Nanobody design against actinodefensin-associated protein B

This site on actinodefensin-associated protein B, from Streptosporangiaceae, poses a problem of mixed chemistry. Its strands, loops and helical surface place greasy side chains among threonines and charged residues, so a nanobody must cover hydrophobic surface without stranding polar groups.

Target sequence, possibly a single domain: MSARVAPHIILTPLPLGGAIMMDKLTLGTAELGEAEMTLLRSILEGAERPQGELVEQMRHIGWLIVEGND

Starting nanobody: EVQLLESGGGLVQPGGSLRLSCAASGRTISGFNVGWFRQAPGKGREFVATILASGGITYYGDSVKGRFTISRDNSKNTAYLQMNSLRAEDTAVYYCAAADRLLGISLLGGNKMYWGQGTQVTVSS

Predicted complex (target, then binder):
């Protein structure tokens, strides 16, 4: 399984840790804490499986795309 | 309730500049992410730029980055789009939009978006 941020979402790391995700279609934003951003980065780099509550929430709203078999 | 009214559109030559304004009424826009979208005939609506409610963080679509600048003046309840180095492909109806500020990822309630009526920008020789 692999994951990527959806093309309409901009992920902006913050200097003190964490990140902002911005949805170009809705202008909606969400702030990720330091732990959440660390996990997301590991998933995007392929070091962690794309699973867990954060992943399920992001998949549900279409911000994260998970590809491959279960 | 917030109402948005765009202005500043018109006909301009390639390489020219225009400044669009988005005047808000009903509520202050200081708590909203404000942005611009555009739609050319026969195409879908395209994200142009946004300025977040706090911090002044801005985002731009790839096709306009470096040429357009979004700003806001909360005291005038107005957002602006400065468009420089205009090209024919910038021809479109430009819509102002506003959305509620940042919510945490675990709070997946819907954001309410408000839209202006649009202002026409035509870039032609």

All structures and outcomes are computed rather than measured, and each change in binding reflects how a structure prediction model rates that variant's interface. Numbering runs sequentially along each chain, with no antibody scheme. Every swap is in the binder, and each mutant is compared with the baseline, the best design so far.

The first mutant, L102S with M113A in CDR3, comes out behind in the prediction. Binder L102 rests against target T29, and M113 against target T26 and L27, whereas their small replacements only graze T29 and T26. Lost hydrophobic cover is a likely cost.

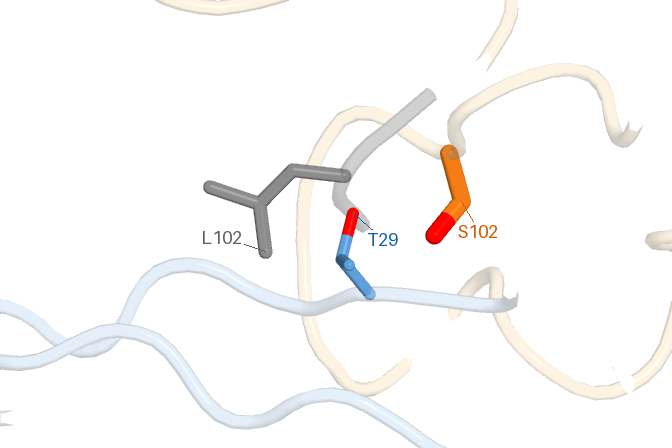
L102S near target T29, with the old binder overlaid on the new pose, the old side chain gray, the new orange and target residues blue. Only one of the repeated predictions is pictured each time, with dashes for its possible hydrogen bonds; the text counts only contacts that most of the models share.

With L102G and L103S, the prediction stays about level, and the baseline stands. Glycine gives up target T29, serine brushes it, and binder I105 loses target W63. The leucine at 102 appears dispensable, which points tentatively to M113A in the previous setback.

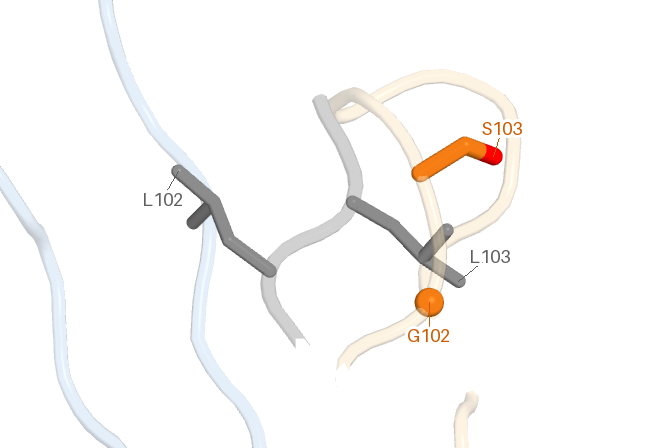
L102G and L103S, with the old binder overlaid on the new pose and no target residue near enough to draw.

Combining Y59F, A99P, L102F and S106F puts the mutant behind in the prediction. In CDR2, phenylalanine 59 keeps the tyrosine's contacts with target I10 and M22 and adds I20, but cannot hydrogen-bond to T12. Proline keeps target L27 and F106 settles against target Q57, while F102 finds no steady partner and binder I105 loses target L54. The extra packing may not repay these losses.

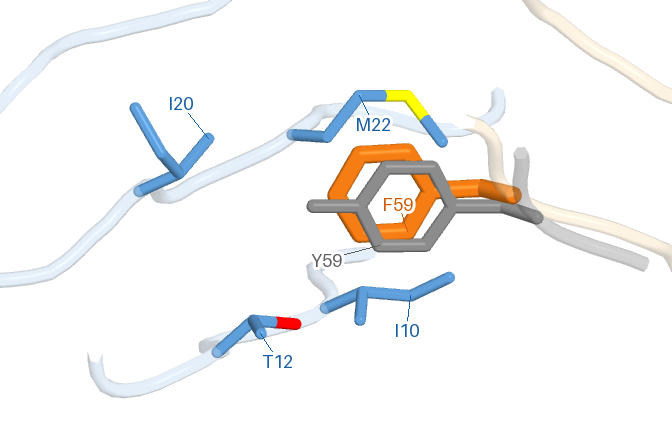
Y59F beside target I10, T12, I20 and M22.

N33R and G35R in CDR1, together with L52W in CDR2, fall far behind in the prediction. In the baseline, N33 hydrogen-bonds to the target's L27 backbone and to T29, G35 skims L27, and L52 lies against I20 and T29. The mutant has no reliable pose, so crowding by the larger side chains is only a guess.

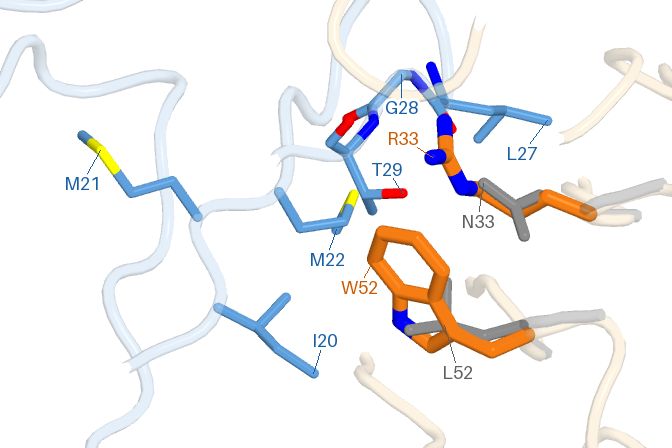
L52W and N33R overlaid on the earlier pose, with target I20, M21, M22, L27, G28 and T29.

The CDR3 pair L103S and G104R comes out ahead in the prediction and becomes the baseline. Neither original residue has a steady target contact. Arginine now forms a salt bridge with target E36, and serine grazes target E31. Binder L108 also gains target W63, while L102 loses its packing on T29. Charge pairing plausibly helps, although neither swap is tested alone.

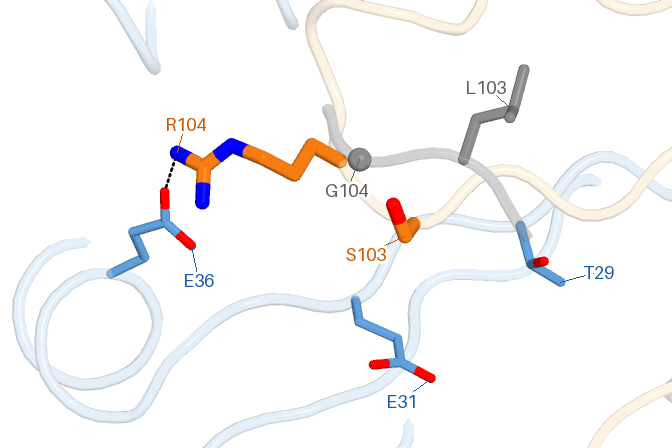
G104R and L103S with target T29, E31 and E36.

The prediction places Y59S, S103T, R104S and S106K far behind. Serine 59 loses the hydrogen bond to target T12 and scarcely reaches I10 and M22. S104 drops the bridge to target E36, T103 makes no steady contact, and framework F47 loses target L27. K106 pairs with target E53 and lies along Q57, but that new salt bridge does not rescue the combination.

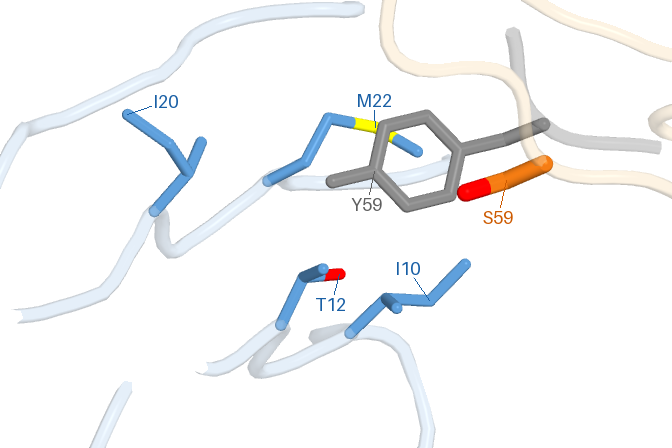
Y59S beside target I10, T12, I20 and M22.

Y59T, A97V and A99G also land far behind in the prediction, without a dependable pose. They remove the ring that covers target I10 and M22 and alter two CDR3 alanines next to target L27. The lost ring is a reasonable suspect, but there are no trustworthy new contacts to check.

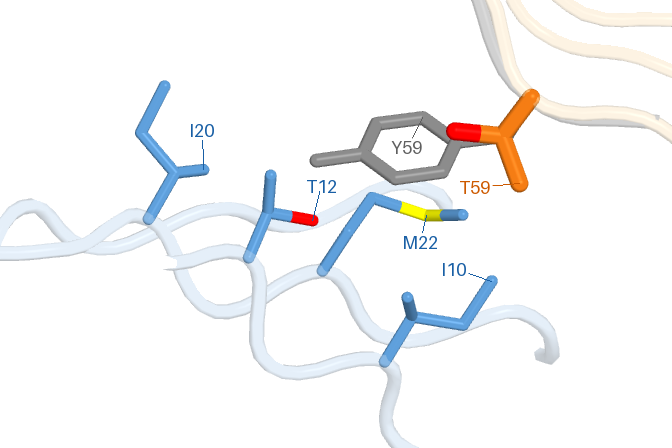
Y59T overlaid on the earlier pose, with target I10, T12, I20 and M22.

S106G with M113L trails the baseline in the prediction. Position 106 only brushes target Q57 before and after, while leucine 113 keeps target T26 but loses L27. Since alanine also loses that contact, methionine's long, flexible chain may be what reaches both.

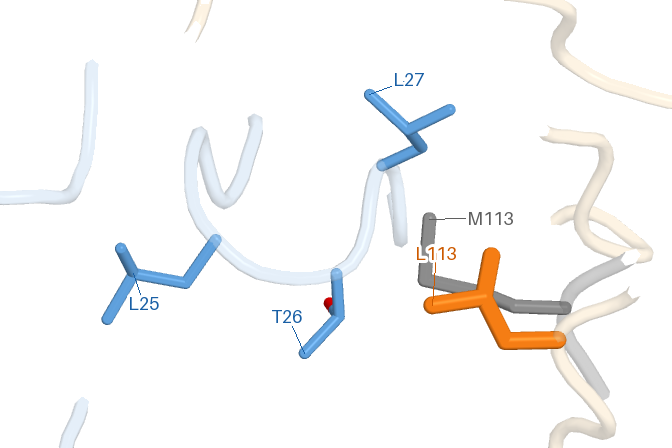
M113L beside target L25, T26 and L27.

L52V, S54I, A99I and G109P move ahead in the prediction, and all carry forward. In CDR2, valine keeps target T29, while isoleucine 54 takes over I20 and lies against E31, which serine only grazed. In CDR3, I99 extends from target L27 to G28, and proline meets target I61 where glycine had no steady contact. Binder R101 gains a salt bridge to target E31, and S103 packs there too, although I105 loses target W63 and L108 loses I61. Closer coverage of the strands may explain the shared gain.

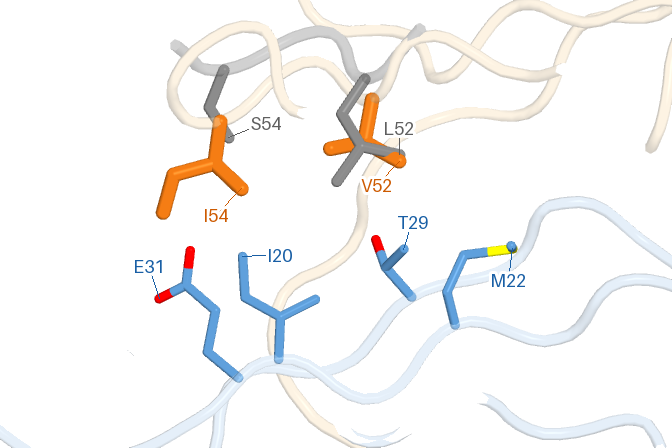
L52V and S54I with target I20, M22, T29 and E31.

G55L, D100E and L102T come out ahead in the prediction and form the new baseline. Leucine 102 only skims target T29 and A30 by this stage, whereas threonine hydrogen-bonds to the T29 backbone, a natural partner for a small polar residue. L55 just reaches target L14, and position 100 still has no steady contact. Binder I105 regains target W63, while S103 loses its packing on E31. The hydrogen bond is the most apparent explanation, though it is not isolated.

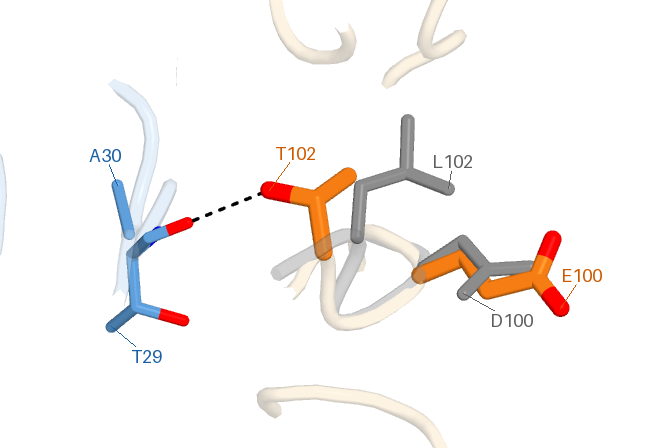
L102T and D100E with target T29 and A30.

For N33D, V34T, T50R and L55H, the prediction drops far behind and yields no reliable pose. The swaps put charges where N33 bonds to target L27 and T29 and where T50 meets target M22 and L27. The other two replace light contacts with L27 and L14. Charge may suit this greasy patch poorly, but the cause is uncertain.

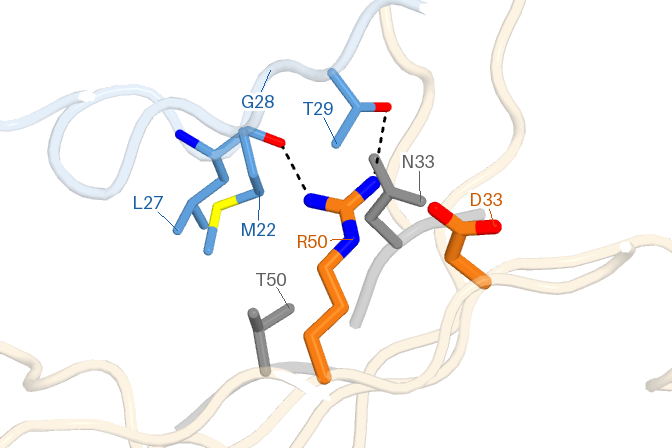
T50R and N33D with target M22, L27, G28 and T29.

T50I with L108P comes out far behind in the prediction. Isoleucine retains threonine's contacts with target M22 and L27, but proline trades leucine's contacts with target G28, T29 and W63 for T26. Binder I105 loses target Q57 and W63, with L107 picking up W63. This suggests that proline reshapes CDR3 unfavorably.

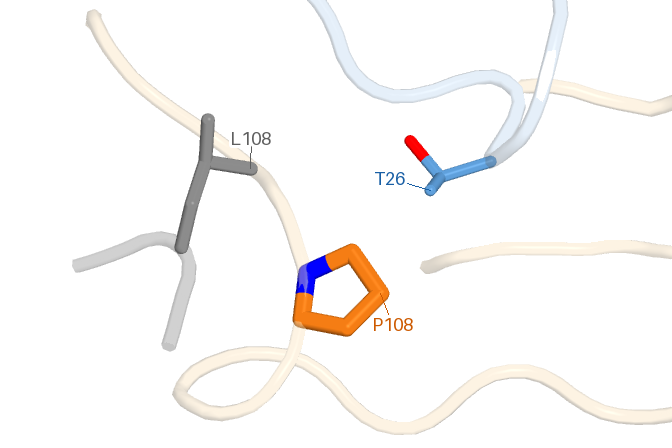
L108P near target T26, with the old binder overlaid on the new pose.

G35L, I57L and S103Y leave the mutant far behind in the prediction. In the baseline, G35 skims target L27, I57 skims target L14 and I20, and S103 shares a backbone-to-backbone hydrogen bond with target E31. Added bulk at 35 or 103 could disturb the fit, but no credible pose emerges to show it.

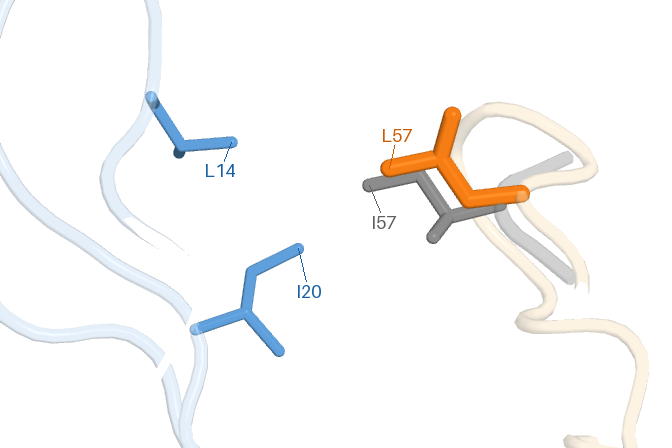
I57L overlaid on the earlier pose, with target L14 and I20.

N33S, I54T and T102K finish far behind in the prediction. Serine loses the hydrogen bonds to target L27 and T29, threonine 54 leaves I20 and E31, and lysine forfeits the T29 backbone bond. Binder F37 also loses target K24, and I105 loses target I61. The grip on the strands appears to loosen at several points.

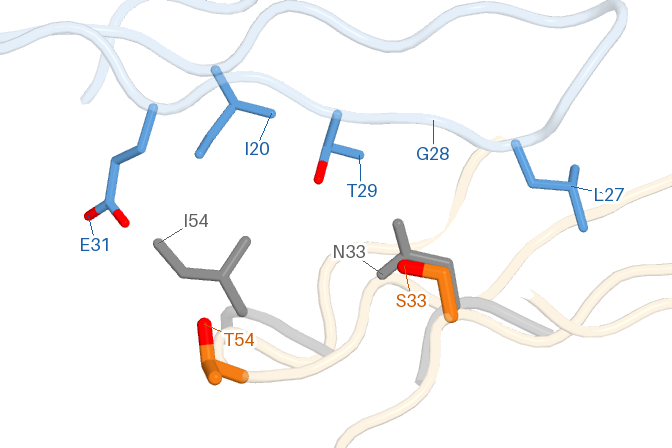
N33S and I54T with target I20, L27, G28, T29 and E31.

The prediction puts N33D with R104D far behind. Aspartate 33 hydrogen-bonds to target T29, including its backbone, but loses the L27 backbone bond, plausibly because it lacks asparagine's donor group. Binder T50 loses target L27 too. R104 only grazes target A30 in this baseline, so its replacement breaks no salt bridge, though an acid near the target's glutamates may be unwelcome.

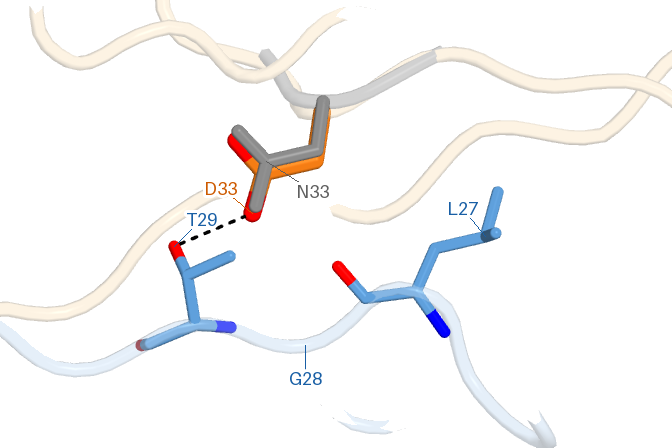
N33D with target L27, G28 and T29.

N33H, V52N, T102Y and S103N fall far behind in the prediction. Histidine touches target T29 without either of asparagine's hydrogen bonds, and N52 gives up T29 to graze I20. Positions 102 and 103 lose their bonds to the target backbone, and binder I105 loses target I61. The missing hydrogen bonds probably contribute.

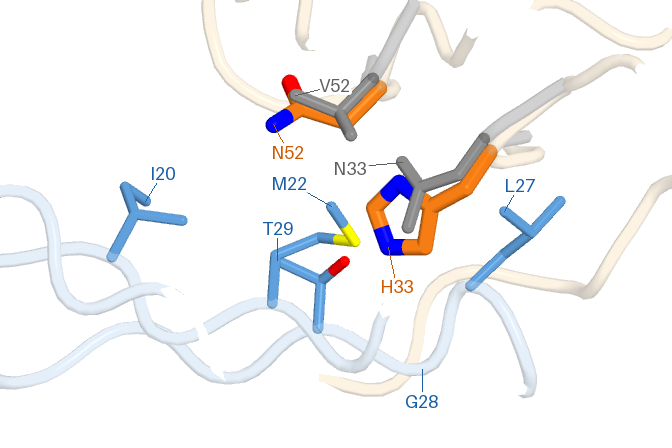
N33H and V52N with target I20, M22, L27, G28 and T29.

The best design carries L52V, S54I, G55L, A99I, D100E, L102T, L103S, G104R and G109P. It comes out far ahead of the start in the prediction, with a confidently modelled interface.

Final nanobody: EVQLLESGGGLVQPGGSLRLSCAASGRTISGFNVGWFRQAPGKGREFVATIVAILGITYYGDSVKGRFTISRDNSKNTAYLQMNSLRAEDTAVYYCAAIERTSRISLLPGNKMYWGQGTQVTVSS

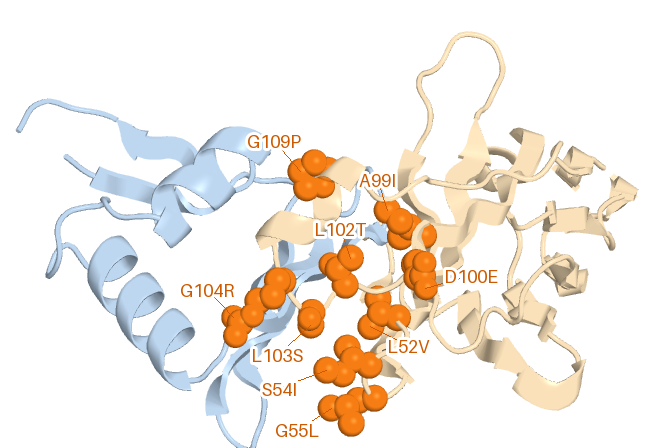
The final complex, with the target pale blue, the binder pale orange and side chains that differ from the start as orange spheres.

The predictions favor hydrophobic cover around target L27, supplied by binder F37, F47, T50, I99 and M113, alongside precise hydrogen bonds. They favor asparagine at 33 for target L27 and T29, and small polar residues at 102 and 103 for the T29 and E31 backbone. Tyrosine at 59 offers both a ring for target I10 and M22 and a hydroxyl for T12. Branched aliphatic residues suit 52 and 54 on the strands, as well as 105 and 108, which between them cover target W63 and the nearby helix. R101 complements target E31, while the bridge from R104 to E36 is not a lasting feature.

Because the swaps come in groups, these preferences remain inferences. The predictions argue against replacing binder N33, Y59 or M113, and against bulk at 35, large residues at 102 or 103, charge at 50, acid at 104 and proline at 108.